Changing a minibinder against a DUF2190 family protein

A tyrosine ends the target chain, placing an aromatic ring and the terminal carboxylate at the binding site. The target is a DUF2190 family protein from Sporomusaceae, and the binder is a helical minibinder of 89 residues. Every structure and every statement about binding here comes from computation, with nothing measured.

Target sequence: MAKEFTFMQDDRSIDYTATADIVVGQVIPLGKICGIALTNIANGATGAVLLEGIGTCPSATGVNWGIGDELFWDDTANKITNVSTSNTHIGYAMNVKATADTTATVLLNY

Starting binder sequence: SKEKEEMEKMLEDYRGGNREEKKKIIRKFFKFLKKLKVKFTDEELREMSDAVLEFLKRKFEEGGKRKSFDELVNEMMEMMFKMILRMLD

Predicted complex (target, then binder):
Amino acid sequence: MAKEFTFMQDDRSIDYTATADIVVGQVIPLGKICGIALTNIANGATGAVLLEGIGTCPSATGVNWGIGDELFWDDTANKITNVSTSNTHIGYAMNVKATADTTATVLLNY
Amino acid sequence: SKEKEEMEKMLEDYRGGNREEKKKIIRKFFKFLKKLKVKFTDEELREMSDAVLEFLKRKFEEGGKRKSFDELVNEMMEMMFKMILRMLD
């Protein structure tokens, strides 16, 4: 599975009980925010999920955004986007993202 | 200007705030920046974006000298505040 989040810095995590197999680096919608799996977590098992940090994620193409814009996780496409509808808040943009860019840096949840 | 004064007050509040207050001010900063972006050129905004990415690259390459995440965020925000204030001059 392609890595959904490349770790740059973390500070805080929680214990999370998986309802499906989860791989390390996977972005997990938690309702109003997202978490990042810090380890592989088997279905029914409990593992650490990151709630604050800075890292790089796959980004939607065909859209652009500026530094500090609010970003959302599209769990269908497994990419960050600036479209809020049906997507979960993941954080704020740490860079200007051009329409052709396939990755972007995010300040997680902050 | 009124924008500069508001940004200066926001920076003062940021420096004096505890961890949770700083997080709220960061969100307020990004909301205010969204309004301000119309005043800045694409080149100025890209310069700030490049500065932030270079800051992050340096901090991750330093390894064993890395400060806590809270300290890293504080340094990053200080840089962003200062760049915006300079642009508003």

Besides Tyr110, the target's site offers Ile54, Tyr92 and acidic side chains on strands, with Ile67, Met94 and Val96 on loops. The binder meets it with helices 2, 3 and 4. Each round changes the parent, meaning the best design so far, and all changes are in the binder.

Round 1. In the R27M, L33I, F69N variant, predicted recognition of the target is far poorer. In the parent, Arg27 and Leu33 of helix 2 lie against the target's Tyr92 and Tyr110 and its Ile67, respectively. Phe69 of helix 4 covers the target's Glu52, Gly53, Ile54 and Tyr110. The variant has no reliable bound model. Replacing a broad ring with a small amide could be costly, but the three effects cannot be separated.

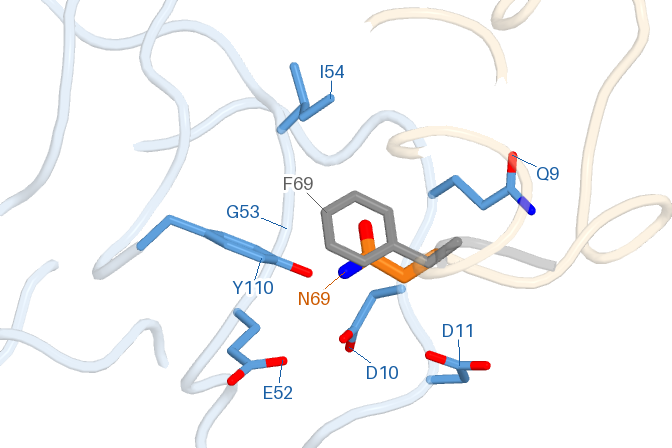
F69N near the target's Glu52, Gly53, Ile54 and Tyr110, with the old side chain gray, the new one orange and target residues blue. The close-ups each come from a single predicted structure, whose polar contacts are dashed; some don't hold up in repeat predictions, and the text doesn't count them.

Round 2. For F30L, the model expects binding to fall. The binder's Phe30, on helix 2, rests against the target's Gly68, Tyr92 and Met94. Leucine keeps Gly68 and Tyr92 but loses Met94, which suggests that a nonpolar side chain also needs the ring's reach here.

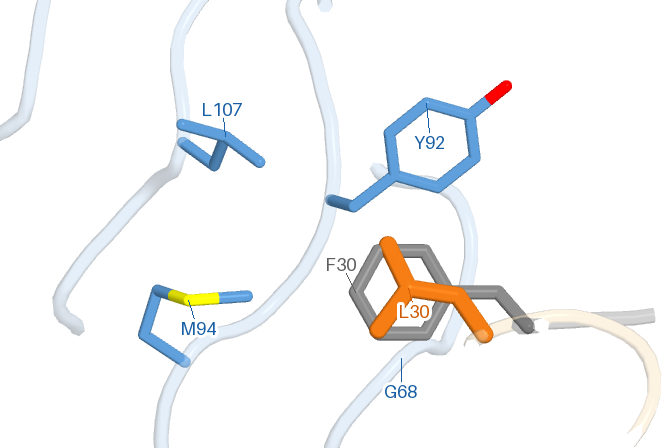
F30L with the target's Gly68, Tyr92, Met94 and Leu107.

Round 3. Predicted binding after S49F is much weaker. The binder's Ser49, on helix 3, sits against the target's Asn95 and Val96 and hydrogen bonds to the Val96 backbone. With phenylalanine, the complex cannot be modelled with confidence. The ring removes the hydroxyl and is probably too bulky for so close an approach.

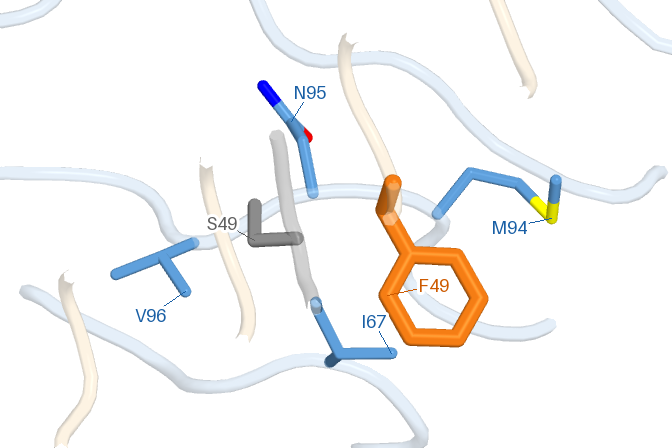
S49F with the target's Ile67, Met94, Asn95 and Val96.

Round 4. If F30A is made, binding is predicted to be much poorer. Alanine retains the target's Gly68 but reaches neither Tyr92 nor Met94. The penalty exceeds that for leucine, consistent with a cost that grows as this nonpolar patch is left uncovered.

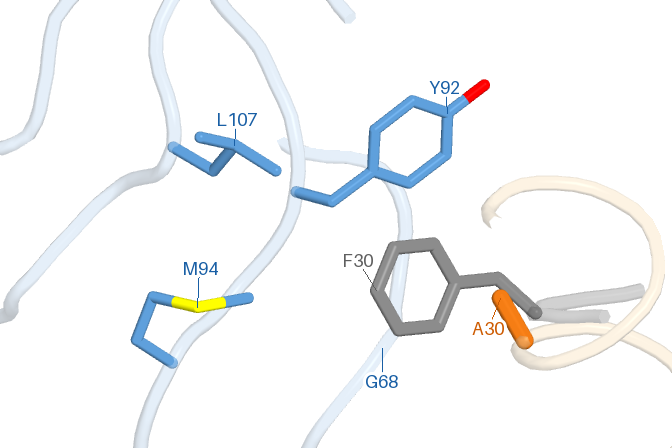
F30A with the target's Gly68, Tyr92, Met94 and Leu107.

Round 5. The prediction for F30T with L33Y places it far below the parent. Threonine puts a short, polar side chain where the binder's Phe30 lay, and tyrosine enlarges the residue beside the target's Ile67. No dependable pose emerges. The earlier losses at position 30 make threonine a suspect, although tyrosine may contribute.

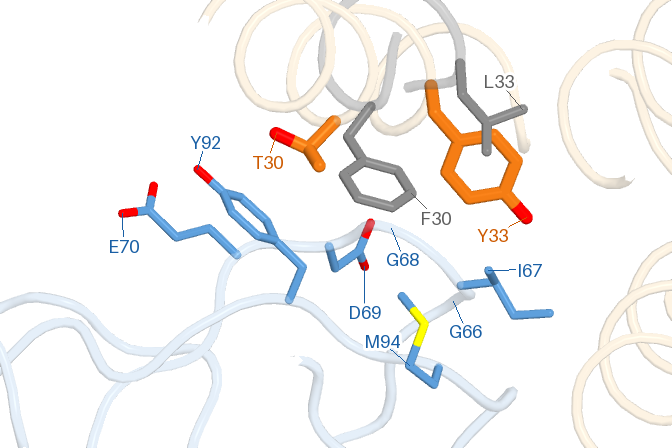
F30T and L33Y with the target's Ile67, Gly68, Tyr92 and Met94.

Round 6. In the F69L variant, modelled recognition of the target is intact. Leucine keeps the target's Glu52, Gly53, Ile54 and Tyr110 and adds Gln9 and Asp11. The binder's Leu72 takes over from its Met76 against the target's Ile54, and its Asp70 gains a hydrogen bond to the target's Tyr110. An aromatic ring appears unnecessary at position 69, but with no clear gain the parent keeps phenylalanine.

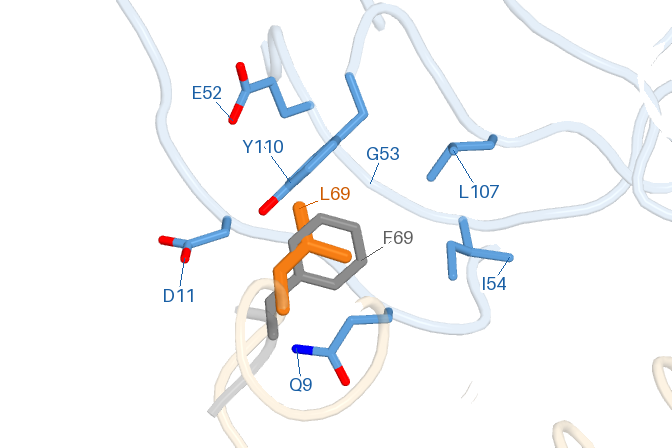
F69L with the target's Gln9, Asp11, Glu52, Gly53, Ile54 and Tyr110.

Round 7. For F30Y, the model expects binding to fall sharply. Tyrosine adds only a hydroxyl to the ring that meets the target's Gly68, Tyr92 and Met94, yet the bound arrangement becomes uncertain. The patch may lack room or a polar partner for that group. Together with the smaller replacements, this suggests a close fit to phenylalanine.

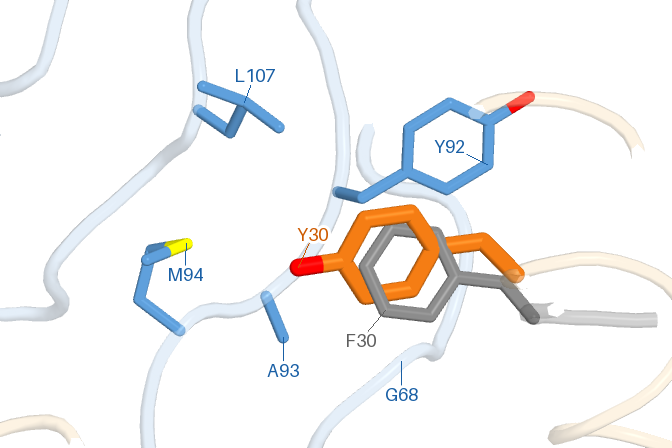
F30Y with the target's Gly68, Tyr92, Ala93, Met94 and Leu107.

Round 8. Computed binding after K37V, M48L and L56Q is much weaker. The parent's Lys37, on helix 2, forms a salt bridge with the target's Asp69 and a hydrogen bond to its Ile67 backbone, and a valine side chain can make neither. On helix 3, Met48 touches the target's Ile67 and Leu56 touches its Ile54. The variant yields no trustworthy complex, and the lost charge and altered packing could all matter.

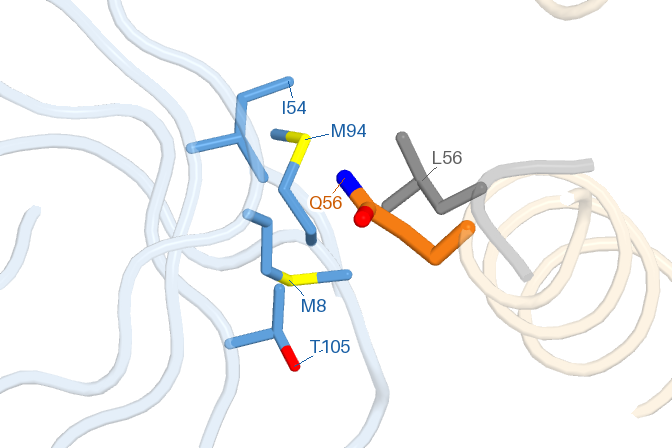
L56Q, with the variant laid onto the parent's pose, beside the target's Met8, Ile54, Met94 and Thr105.

Round 9. If K37R is made, binding is predicted to be better. Arginine keeps the salt bridge to the target's Asp69 and lies against Gly66, though the hydrogen bond to the Ile67 backbone goes. The target's Ile67 also gains the binder's Ser49 as a neighbor while losing its Val52 and Met80. The longer side chain and flat charged tip may suit this loop better than lysine does. K37R is carried forward.

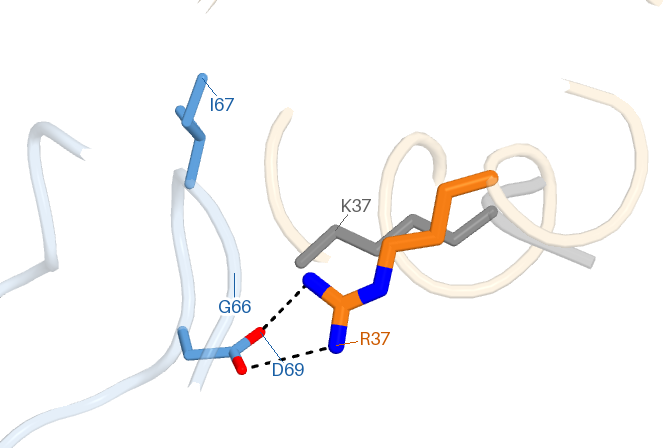
K37R with the target's Gly66, Ile67 and Asp69.

Round 10. The model ranks F30A, L45I and L56F together far below the parent. Alanine removes a ring that now touches the target's Leu107 as well as Gly68, Tyr92 and Met94. On helix 3, Leu45 only grazed the target's Ile67 and Val96, while Leu56 lay on its Ile54. No convincing pose remains. F30A was very costly alone, so little can be learned about the other two changes.

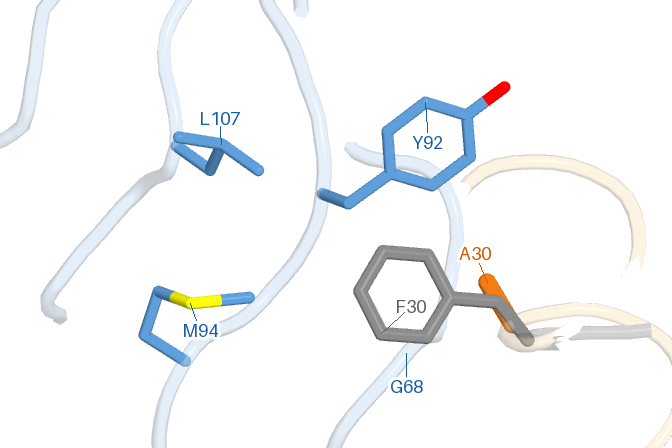
F30A with the target's Gly68, Tyr92, Met94 and Leu107.

Round 11. In the L53Q, F60R variant, predicted recognition of the target is better. On helix 3, Leu53 simply rested on the target's Asn95 and Thr105. Glutamine stays against Asn95 and hydrogen bonds to Thr105 and the Met94 backbone, whereas position 60 has no lasting target contact with either residue. Elsewhere, the binder's Phe69 gains the target's Leu107, and its Val52 leaves the target's Met94. An amide matched to polar neighbors is a plausible explanation, though neither change is tested alone. Both enter the parent.

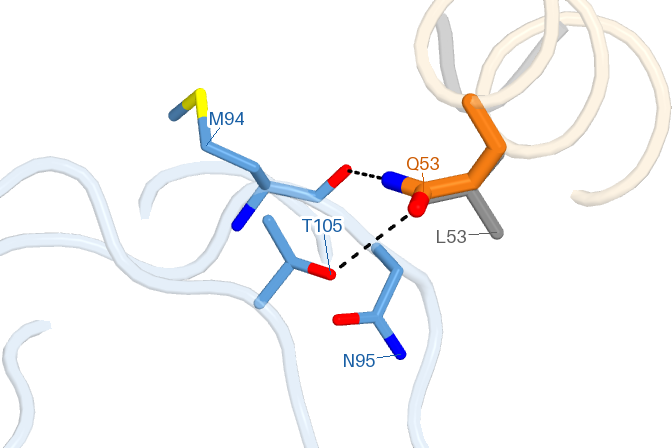
L53Q with the target's Met94, Asn95 and Thr105.

Round 12. For R37G, R46L and L72D together, the model expects binding to fall. Glycine gives up the salt bridge to the target's Asp69, which the binder's Lys34 takes over. Leucine at 46, on helix 3, still meets the target's Val96, and aspartate at 72, on helix 4, loses a faint contact with its Ile54. The replacement bridge may be an incomplete substitute, or the glycine and aspartate may unsettle their helices.

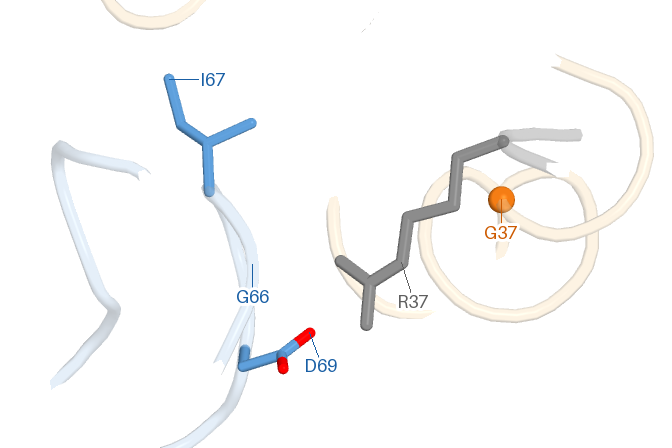
R37G with the target's Gly66, Ile67 and Asp69.

Round 13. Modelled binding after I26T, K34R and V38P, all on helix 2, is stronger. Threonine meets the target's Tyr110 as isoleucine did, and position 38 stays clear of the target. Lys34 only brushed the target's Asp69, but arginine lies against Gly68 and Asp69 and hydrogen bonds to the Gly68 backbone. The binder's Arg37 also picks up the target's Gly66 and a hydrogen bond to its Ile67 backbone, while the binder's Asp70 moves away from the like-charged Glu52 and loses its bond to Tyr110. A fuller hold on the loop could explain the gain, but credit belongs to the set, and all three are kept.

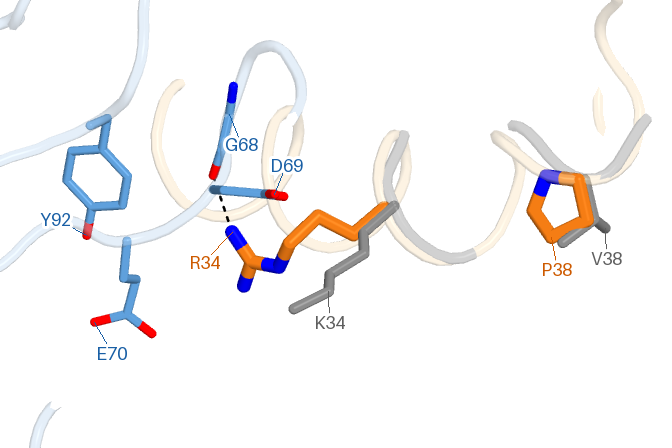
K34R and V38P with the target's Gly68, Asp69, Glu70 and Tyr92.

Round 14. If R60W is made, binding is predicted to be comparable. The binder's Arg60 only skims the target's Met8, and tryptophan finds no stable contact. This part of helix 3 seems peripheral to the interface. The parent keeps arginine.

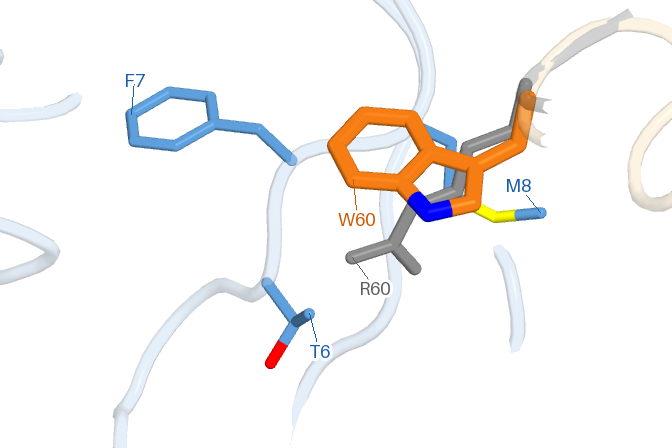
R60W with the target's Thr6, Phe7 and Met8.

Round 15. The prediction for F30D with L33F places it far below the parent. Aspartate brings a charge to the nonpolar patch formed by the target's Tyr92, Met94 and Leu107, and phenylalanine adds bulk beside its Ile67. The model cannot settle on a pose. A ring at binder position 33 does not appear to make up for the one lost at 30, though neither change is isolated.

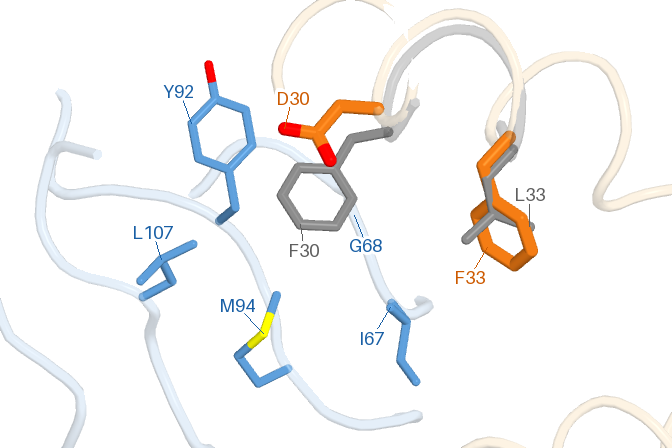
F30D and L33F, with the variant laid onto the parent's pose, beside the target's Ile67, Gly68, Tyr92, Met94 and Leu107.

Round 16. In the L56T, F69M variant, computed recognition of the target is far poorer. Leu56 lay on the target's Met8 and Ile54, whereas threonine scarcely reaches Ile54. Phe69 spanned the target's Gln9, Asp11, Glu52, Gly53, Ile54, Leu107 and Tyr110, and methionine retains only Gly53. The binder's Gln53 also loses its bond to the target's Met94 backbone. Both changes withdraw from Ile54, so the uncovered strand surface probably matters.

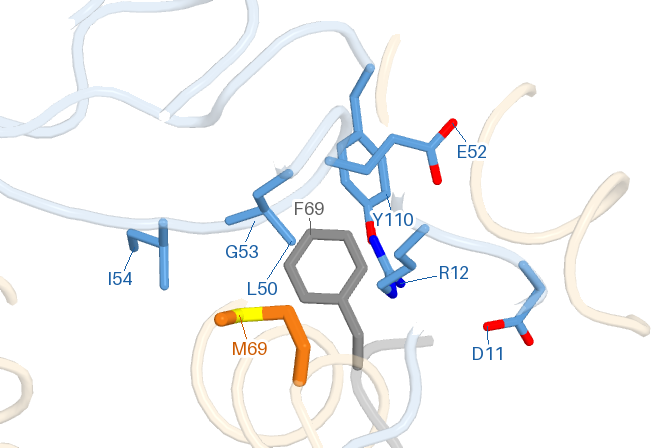
F69M with the target's Asp11, Glu52, Gly53, Ile54 and Tyr110.

Round 17. For R37H with L45Y, the model expects binding to fall. Histidine loses arginine's hold on the target's Gly66, Ile67 backbone and Asp69. Tyrosine at 45, where leucine hardly met the target's Val96, now contacts Gly66, Ile67 and Val96 and hydrogen bonds to the Ile67 backbone. The salt bridge is not replaced, and the binder's Arg34 loses its packing against the target's Gly68. The new packing may be worth less than the charge pairing it accompanies the loss of.

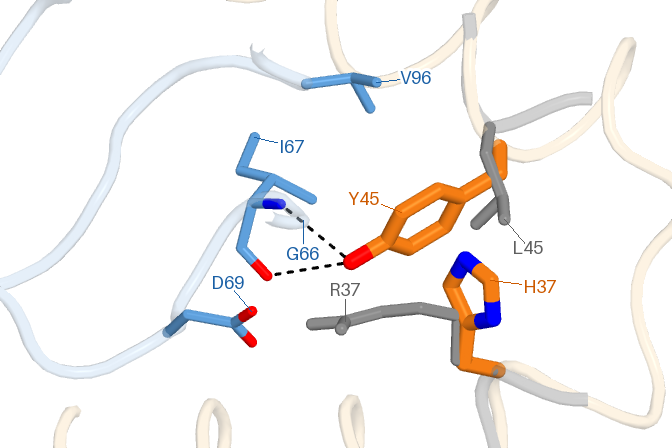
L45Y and R37H with the target's Gly66, Ile67, Asp69 and Val96.

Round 18. Predicted binding after L56R is weaker. Arginine still touches the target's Ile54 but trades Met8 for Thr105, and the binder's Gln53 loses its packing against the target's Asn95. A charge without an acidic partner probably suits this nonpolar spot less well than leucine. The parent stays.

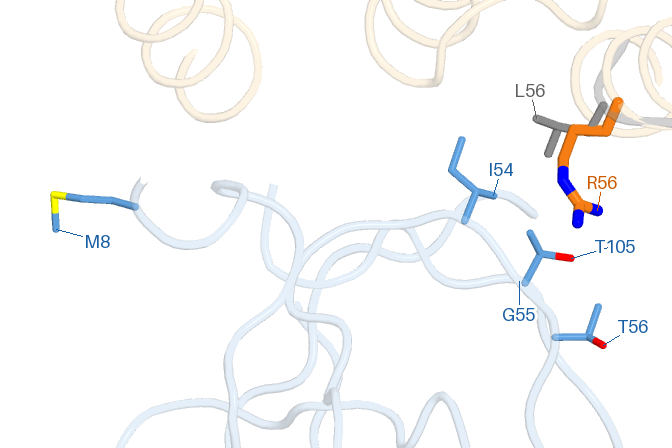
L56R with the target's Met8, Ile54 and Thr105.

The best design overall comes from round 13 and carries I26T, K34R, K37R, V38P, L53Q and F60R. Its predicted binding is far better than that of the start, and its interface is modelled with confidence.

Final binder sequence: SKEKEEMEKMLEDYRGGNREEKKKITRKFFKFLRKLRPKFTDEELREMSDAVQEFLKRKREEGGKRKSFDELVNEMMEMMFKMILRMLD

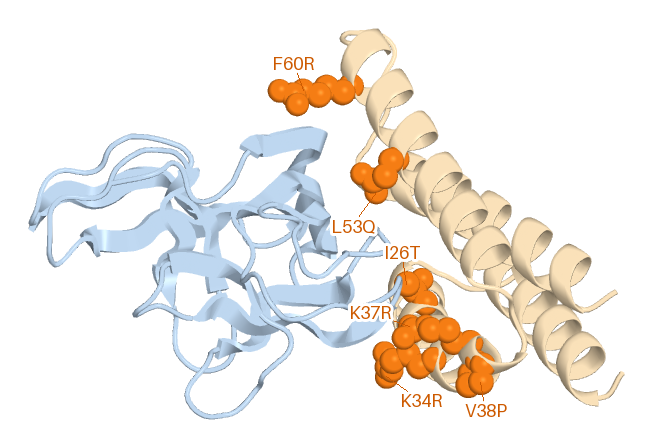
The whole final complex, with the target pale blue, the binder pale orange and side chains that differ from the start as orange spheres.

The predictions favor phenylalanine at binder position 30, over the target's Gly68, Tyr92, Met94 and Leu107, and a small residue such as serine at 49, close to the target's Val96 backbone. Around the target's Ile54, they favor leucine at binder position 56 and phenylalanine or leucine at 69.

Beside this nonpolar core, the target's loop from Gly66 to Asp69 appears to want long, positive side chains that can also bond to backbone. Arginine at binder position 37 has direct support. Arginine at 34 and glutamine at 53, the latter facing the target's Thr105 and Met94 backbone, have support only within combinations. The binder's Arg19 and Lys23 pair with the target's Glu52 in both the starting and final models, but are untested. Position 60 appears tolerant.

The predictions argue against shrinking the binder's Phe30 or adding a hydroxyl to it, against a bulky ring at 49, and against a positive charge at 56. Less directly, they disfavor giving up the charge at 37 or thinning the cover over the target's Ile54.